Student: The target is a VOC domain-containing protein: MFYKSRVMLYAEDVLKISQFFIEQLGAETVETIELPQGDHSIVLRLSKEFELAIFPKAFVQRFSPEVLGPPPSIIFFTKEFEALYEKIETAGEMIENNGLLTFNFSDPEGNYFVIGKAGNL

The starting antibody Fv, with chains H: and L: each numbered sequentially, is: VH: EVQLVQSGAEVKKPGASVKVSCKASGYIFTWHFMHWVRQAPGQGLEWIGYIKTRNGKPTYRRKFQGRVTMTADTSTSTVYMELSSLRSEDTAVYYCARGDQKYRESGFAYWGQGTLVTVSS VL: DVQVTQSPSSLSASVGDRVTITCRSSQSVSPYSPFSGLSWYLHKPGKAPQLLIYEISNRASGVPDRFSGSGSGTDFTLTISSLQPEDFATYYCQQEYDERSTFGQGTKVEIK

Predicted structure:
Amino acid sequence: MFYKSRVMLYAEDVLKISQFFIEQLGAETVETIELPQGDHSIVLRLSKEFELAIFPKAFVQRFSPEVLGPPPSIIFFTKEFEALYEKIETAGEMIENNGLLTFNFSDPEGNYFVIGKAGNL
Amino acid sequence: EVQLVQSGAEVKKPGASVKVSCKASGYIFTWHFMHWVRQAPGQGLEWIGYIKTRNGKPTYRRKFQGRVTMTADTSTSTVYMELSSLRSEDTAVYYCARGDQKYRESGFAYWGQGTLVTVSS
Amino acid sequence: DVQVTQSPSSLSASVGDRVTITCRSSQSVSPYSPFSGLSWYLHKPGKAPQLLIYEISNRASGVPDRFSGSGSGTDFTLTISSLQPEDFATYYCQQEYDERSTFGQGTKVEIK
Repeated sequence: MFYKSRVMLYAEDVLKISQFFIEQLGAETVETIELPQGDHSIVLRLSKEFELAIFPKAFVQRFSPEVLGPPPSIIFFTKEFEALYEKIETAGEMIENNGLLTFNFSDPEGNYFVIGKAGNL
Repeated sequence: EVQLVQSGAEVKKPGASVKVSCKASGYIFTWHFMHWVRQAPGQGLEWIGYIKTRNGKPTYRRKFQGRVTMTADTSTSTVYMELSSLRSEDTAVYYCARGDQKYRESGFAYWGQGTLVTVSS
Repeated sequence: DVQVTQSPSSLSASVGDRVTITCRSSQSVSPYSPFSGLSWYLHKPGKAPQLLIYEISNRASGVPDRFSGSGSGTDFTLTISSLQPEDFATYYCQQEYDERSTFGQGTKVEIK
């Protein structure tokens, strides 16, 4: 049925947030969208079927303010769990829940996300 | 079994510095932050700050910014808190504290025994 | 910094009484935020604080059923349903917000 998912993230500083995901999580830029008044949106790929589209809050406030709200809750499952725990500067404490190891992290604007360890420990 | 064992009581003169240690055992040291909390005589609990033991990055309550330094030594599983330019109002019992691994990171489930620091002329 | 106000500052009660302590914060605790939490502690002289309640309403390990927490938004309550002699202590609420923590000023509970 579906072949790709794209989640919208709204940011004060699109470039700074994009750089964070590229550098800390290994995201790849797949599109840059020009917007009115010199604004840009950046679309990042984090896995084969998952993308983040980062839009300026100012643009969204002007054209579609009804979509502004709490950021989405996302868990990224990975085999690179231990390496990401060491790499992500904002990684929180390790949590074990129902046999699953997780930690959260924040982007430079204070939005929180979770990394989960796939597989058996 | 999680244990937090602190260094012994200290007596200091105004203007000096004090360095309190907290040795952790019974868990993976780098998985958890270490918090510091104090209680002056007749006063309530006061949060000082925390350190991410994984990377040594501290966060301090603004009141203590510039006077407190927290460090972590992963080779000995020990956290240190140094408070400089001591005043008589810094007389307190100082505690290290850690959250619970099994649930969310809120709430300090584990506490050191406390270290009395007395500042007197 | 987040402001956390506890009331009352002290109270006296008899064994068996229901005791209620309140905590009000300047920042809302969201059930959907991993770093916005509200906790309660018991503290007796000469001992380290003891965690009673975490994440508003969850009892910490080994804490008796007579202790319960409730609330939402900025207003929170610790309830002791039937006060026991060992419950003489000072009680603190704590809010974590934006990687920082703030304790309330404390409530001293005295047994008559």

Tutor: Every structure and binding effect here comes from computation rather than experiment.

Student: The first trial is H:W31->R, in CDR-H1. The tryptophan packs against target M94 and L101, and its backbone hydrogen-bonds to Y85 and M94. What would you expect?

Tutor: Expect far weaker binding, likely. No reliable bound structure emerges. Losing the large ring's packing may be costly in this loop as it stands. The start remains the baseline.

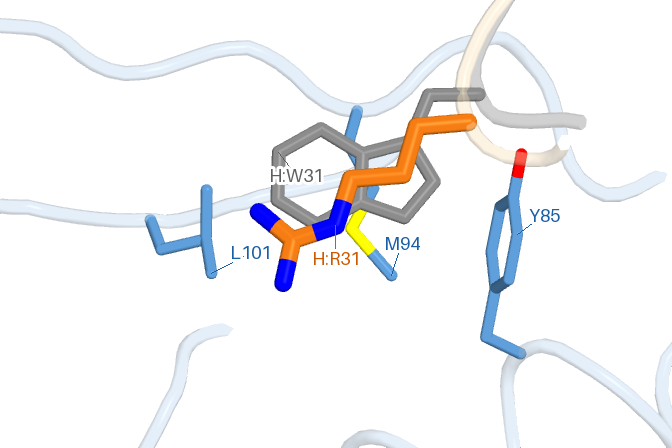
H:W31->R near target Y85, M94 and L101, with the old side chain gray, the new one orange and the target's residues blue. Here and below, any dashes link polar atoms that lie close in one sampled model; only those that persist from model to model count as bonds in the text.

Student: H:F33 rests on target G92 and E93, while H:E105 in CDR-H3 lies near the like-charged E93. Is binding impaired by H:F33->S with H:E105->H?

Tutor: Yes, severely in the prediction, and the binder cannot be placed with confidence. Serine may be too small to cover that target loop, but neither replacement is isolated.

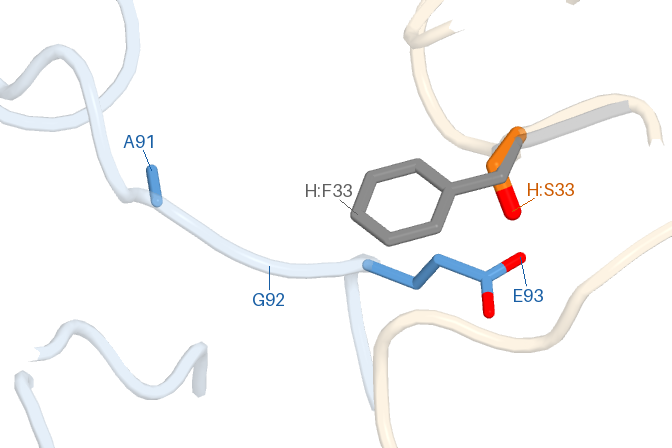
H:F33->S, laid onto the earlier pose, beside target A91, G92 and E93.

Student: Does H:E105->R alone, replacing that glutamate near target E93, tend to improve or spoil binding?

Tutor: It tends to improve predicted binding, and this becomes the baseline. The arginine has no steady partner, so relief of charge repulsion is the likely reason. Nearby, H:Q101 gains packing and a hydrogen bond with target E96, and H:R104 settles against I95, although L:F35 leaves target N104.

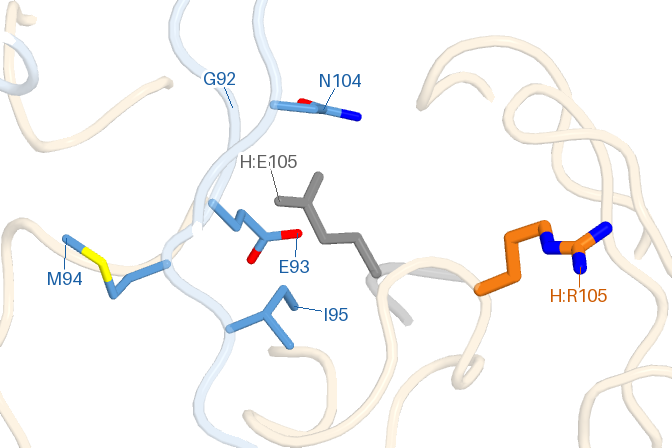
H:E105->R with target G92, E93, M94, I95 and N104.

Student: H:N55 in CDR-H2 only grazes target E89. Should H:N55->R be considered a gain-of-binding variant?

Tutor: No, it loses binding in the model. The arginine lies against E89 and bonds to the target backbone at E86 and K87, but H:R54 loses its bond to the E89 backbone. The new contacts may come at its neighbour's expense.

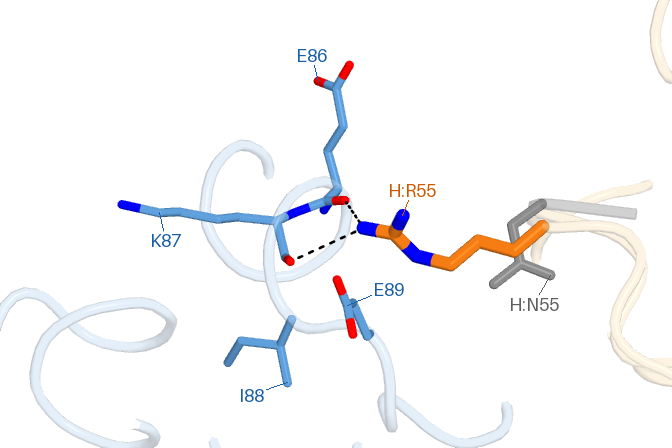
H:N55->R beside target E86, K87, I88 and E89.

Student: H:R54 hydrogen-bonds to the target backbone at Y85, E86, I88 and E89, and H:R104 contacts target I95 and N104. Can H:R54->H with H:R104->G out-bind the baseline?

Tutor: No, it is predicted to fall far short, with no dependable pose. Arginine can donate several hydrogen bonds where the target's helix ends, which histidine probably cannot match. Losing the H:R104 side chain may also matter.

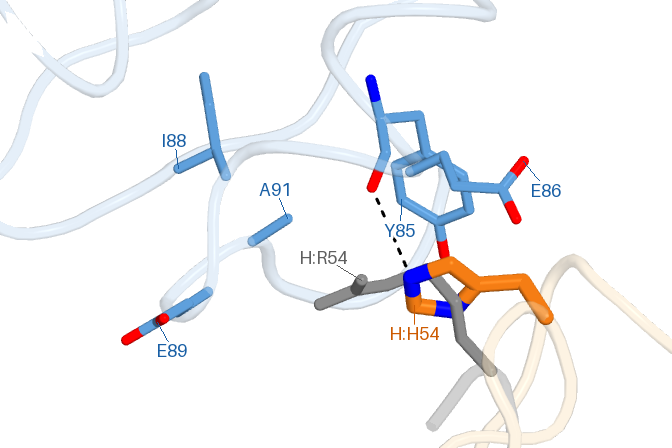
H:R54->H near target Y85, E86, I88 and E89.

Student: What consequence does H:W31->K with H:R104->Q have? The tryptophan covers target M94 and L101, and the arginine reaches I95 and N104.

Tutor: Computed binding becomes much weaker, and the complex is too uncertain to describe. Both positions may lose packing on the target's strands, but their shares cannot be separated.

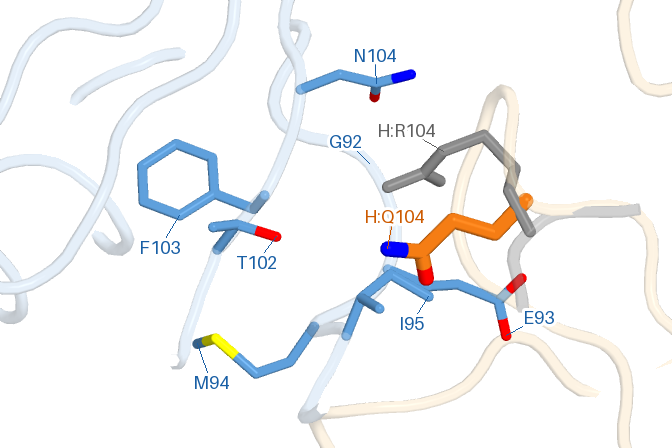
H:R104->Q, laid onto the earlier pose, near target I95, T102, F103 and N104.

Student: What would you expect from H:R54->G with H:Y103->H? The arginine holds the target's helix end, while the tyrosine just brushes I95.

Tutor: Expect much weaker binding, with no trustworthy placement. Glycine has no side chain to supply those hydrogen bonds. Suspicion falls on H:R54 again, although it is again changed in a pair.

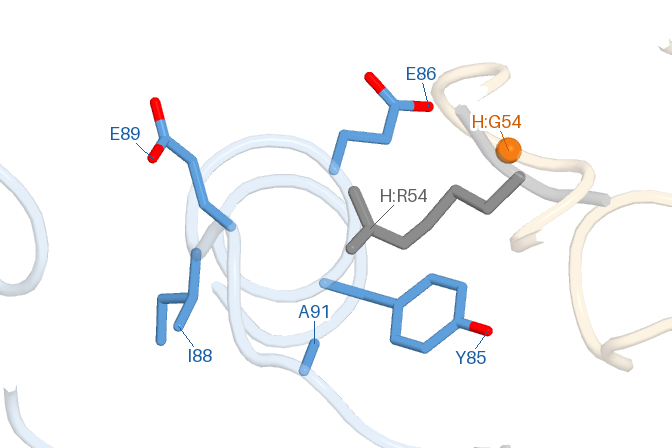
H:R54->G near target Y85, E86, I88 and E89.

Student: H:K52 bonds to the backbone of target E89, and H:W31 still lies over M94 and L101. Is binding impaired by H:W31->Q with H:K52->M?

Tutor: Yes, it is predicted to be heavily impaired, and no clear pose results. Glutamine offers less nonpolar surface than tryptophan, and methionine cannot donate lysine's hydrogen bond. Either loss could be responsible.

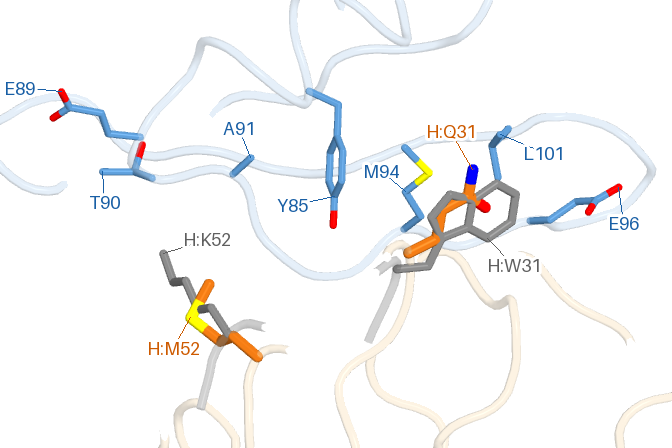
H:W31->Q and H:K52->M with target E89, A91, M94 and L101.

Student: Next to that tryptophan, H:H32 makes only glancing contact with target E93 and M94. Does H:W31->R with H:H32->L tend to improve or spoil binding?

Tutor: It tends to improve it in the model, and both replacements join the baseline. H:R31 keeps the packing and backbone pairing with target M94, bonds to Y85 through its backbone, and forms a salt bridge with E96. H:L32 packs against E93, while H:Q101 gives up some contact with E96.

H:W31->R alone fares badly in the starting design, so context matters. Leucine may help seat the arginine, though H:R105 is now present too.

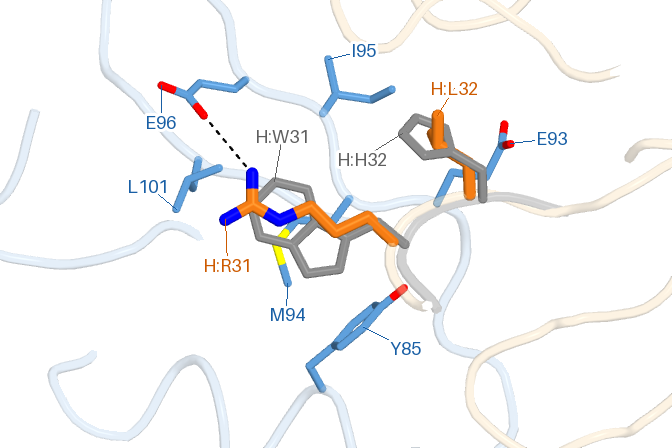
H:W31->R and H:H32->L with target Y85, E93, M94 and E96.

Student: L:P31 in CDR-L1 has no lasting contact with the target. Can L:P31->R out-bind the baseline?

Tutor: No, the predictions roughly tie, so proline stays. Arginine finds no steady partner either, which probably explains the indifference. H:R54 loses its packing on target E86 at little apparent cost.

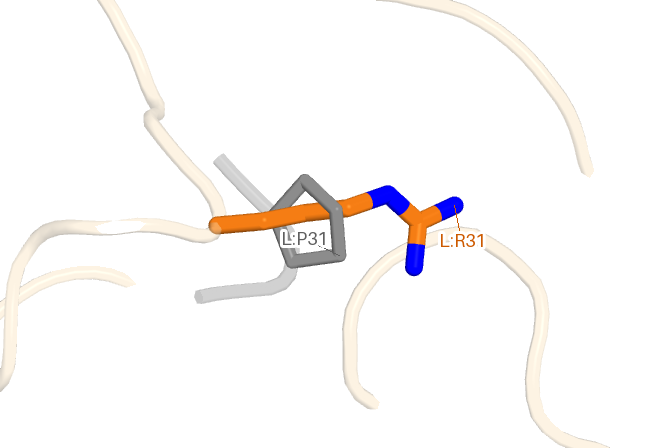
L:P31->R, with no target residue close enough to draw.

Student: L:E99 in CDR-L3 sits near target E93, another negative charge. What consequence does L:E99->R have?

Tutor: Predicted binding becomes weaker. The arginine forms a salt bridge with E93, but H:R31 loses its bridge to target E96. The lost pairing may be worth more than the new one.

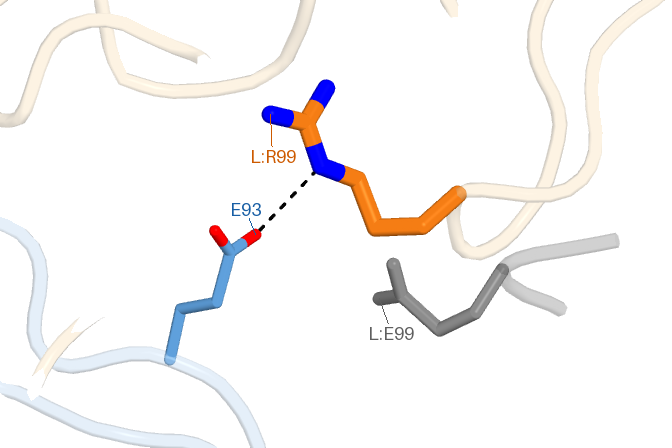
L:E99->R beside target E93.

Student: H:R31 engages target Y85, M94 and E96, and H:F33 covers G92 and E93. What would you expect from H:R31->L with H:F33->N?

Tutor: Expect far weaker binding, likely, and no convincing complex. Leucine cannot form the salt bridge and asparagine lacks the flat aromatic face, so both could contribute.

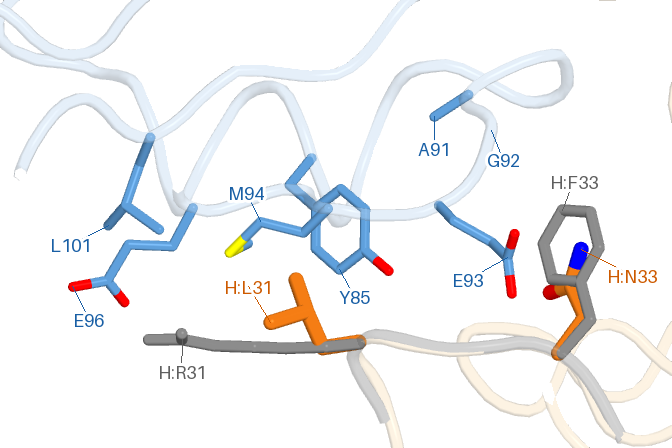
H:R31->L and H:F33->N, laid onto the earlier pose, near target G92, E93, M94 and E96.

Student: Is binding impaired by H:N55->D, where the asparagine hardly reaches target E89?

Tutor: Yes, computed binding is greatly impaired. The aspartate makes no stable contact, and H:K52 loses a bond to the backbone of target A91. A negative charge near E89 may be repelled, or may distract the lysine. As with arginine here, a neighbour's bond suffers.

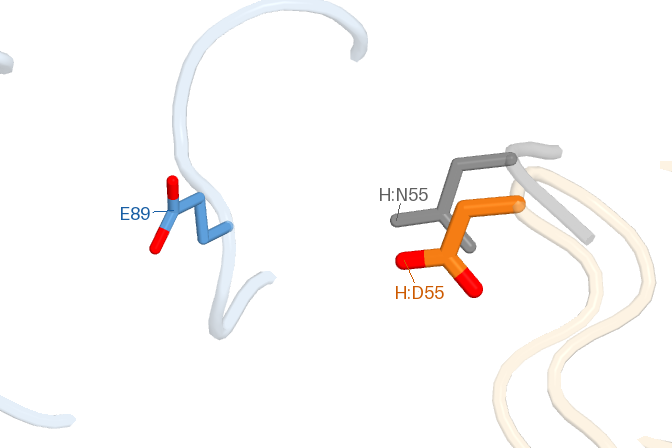
H:N55->D beside target E89.

Student: H:F33 lies on target G92 and E93, and H:R104 on I95. Should H:F33->I with H:R104->Y be considered a gain-of-binding variant?

Tutor: No, it is predicted to lose binding. The tyrosine packs against target I95, F103 and N104 and bonds to T102 and the F103 backbone. Isoleucine keeps E93 but misses G92. Meanwhile, H:K52 loses its bond to target E89, and H:R54 trades packing on E86 for contact with A91. The losses around the target loop may outweigh the tyrosine's gains.

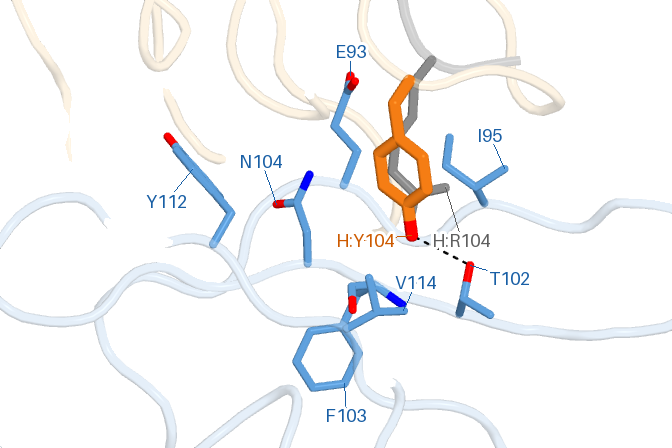
H:R104->Y with target I95, T102, F103 and N104.

Student: H:Q101 pairs backbone to backbone with target E96, and L:F35 leans on Y112. Can H:Q101->G with L:F35->S out-bind the baseline?

Tutor: Yes, in the prediction it can, and both are carried forward. Glycine keeps the backbone bond and serine still meets Y112, so neither larger side chain seems necessary. L:E99 is no longer close to target E93, while H:R54 loses packing on E86. Reduced repulsion may help, but neither replacement can take sole credit.

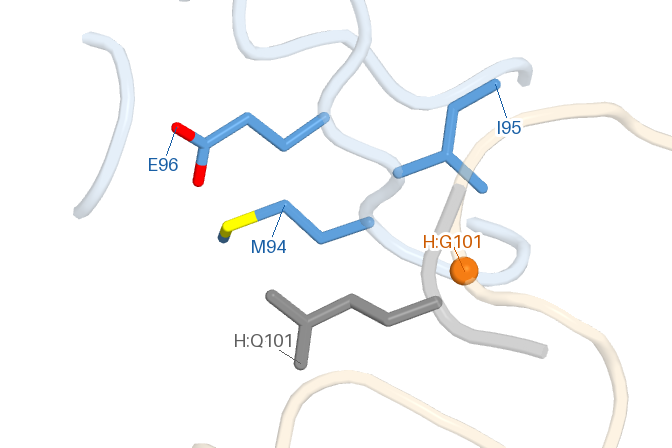
H:Q101->G beside target M94, I95 and E96.

Student: The backbone of H:T30 bonds to target Y85, and H:L32 rests against E93. What consequence does H:T30->Y with H:L32->R have?

Tutor: Modelled binding becomes far weaker. The tyrosine bonds to target E82, and the new arginine forms a salt bridge with E93 and bonds to the M94 backbone. H:R104 also reaches the E93 backbone. However, H:R54 takes up a salt bridge with target E86 and loses its backbone bonds to Y85, I88 and E89. That lost grip plausibly outweighs the additions.

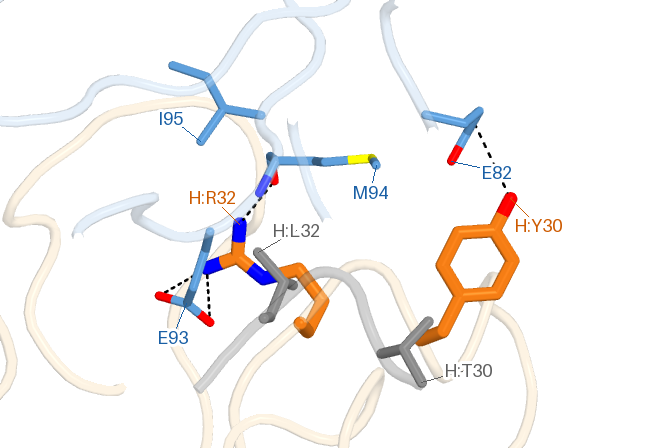
H:L32->R and H:T30->Y with target E82, E93, M94 and I95.

Student: What would you expect from H:L32->M alone, given the leucine's packing against target E93?

Tutor: Expect roughly unchanged binding, so leucine stays. Methionine packs against E93 as well, suggesting that either medium-sized nonpolar side chain fits.

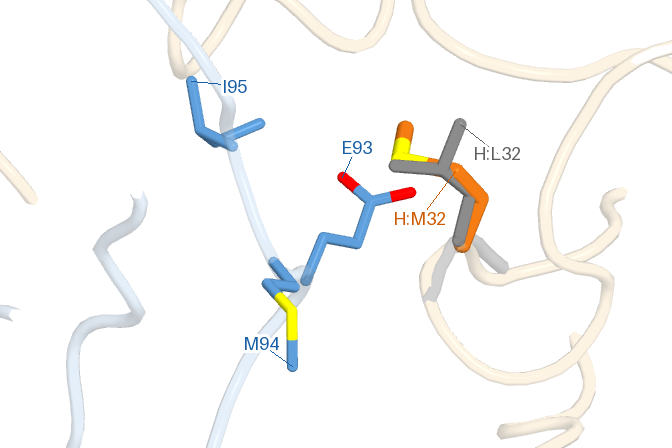
H:L32->M near target E93, M94 and I95.

Student: Which design comes out best overall?

Tutor: The one carrying H:W31->R, H:H32->L, H:Q101->G, H:E105->R and L:F35->S. It is predicted to bind far better than the start, with a confidently modelled interface.

Its sequence is: VH: EVQLVQSGAEVKKPGASVKVSCKASGYIFTRLFMHWVRQAPGQGLEWIGYIKTRNGKPTYRRKFQGRVTMTADTSTSTVYMELSSLRSEDTAVYYCARGDGKYRRSGFAYWGQGTLVTVSS VL: DVQVTQSPSSLSASVGDRVTITCRSSQSVSPYSPSSGLSWYLHKPGKAPQLLIYEISNRASGVPDRFSGSGSGTDFTLTISSLQPEDFATYYCQQEYDERSTFGQGTKVEIK

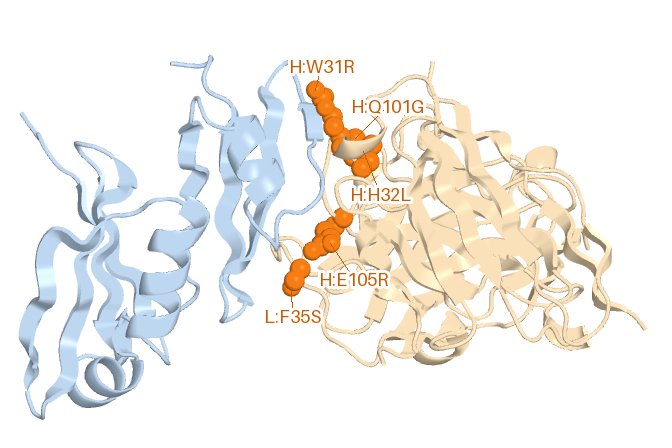
The whole final complex, with the target pale blue, the binder pale orange and side chains that differ from the start as orange spheres.

Student: What does this target want from a binder?

Tutor: The predictions favor gripping its exposed backbone. Arginine at H:54 bonds to target Y85, I88 and E89 where the helix ends, and lysine at H:52 reaches A91. The backbones of H:31 and H:101 pair with target M94 and E96, and glycine suffices at H:101.

Around those bonds, they favor an aromatic ring at H:33 over target G92 and E93, and arginine at H:31 bridging to E96, accompanied by leucine or methionine at H:32. H:R104 lies across target I95 and T102 through N104, while L:P34, L:S35 and L:D98 meet Y112. Several of these preferences rest on paired replacements, so they are less certain individually.

They disfavor acidic side chains at H:55 and H:105, near the target's glutamates. Yet adding positive charge is no general remedy: the variants with arginine at H:32, H:55 or L:99 gain contacts and still lose predicted binding. Above all, the predictions favor avoiding new contacts that cost H:R54 its backbone bonds or H:R31 its salt bridge.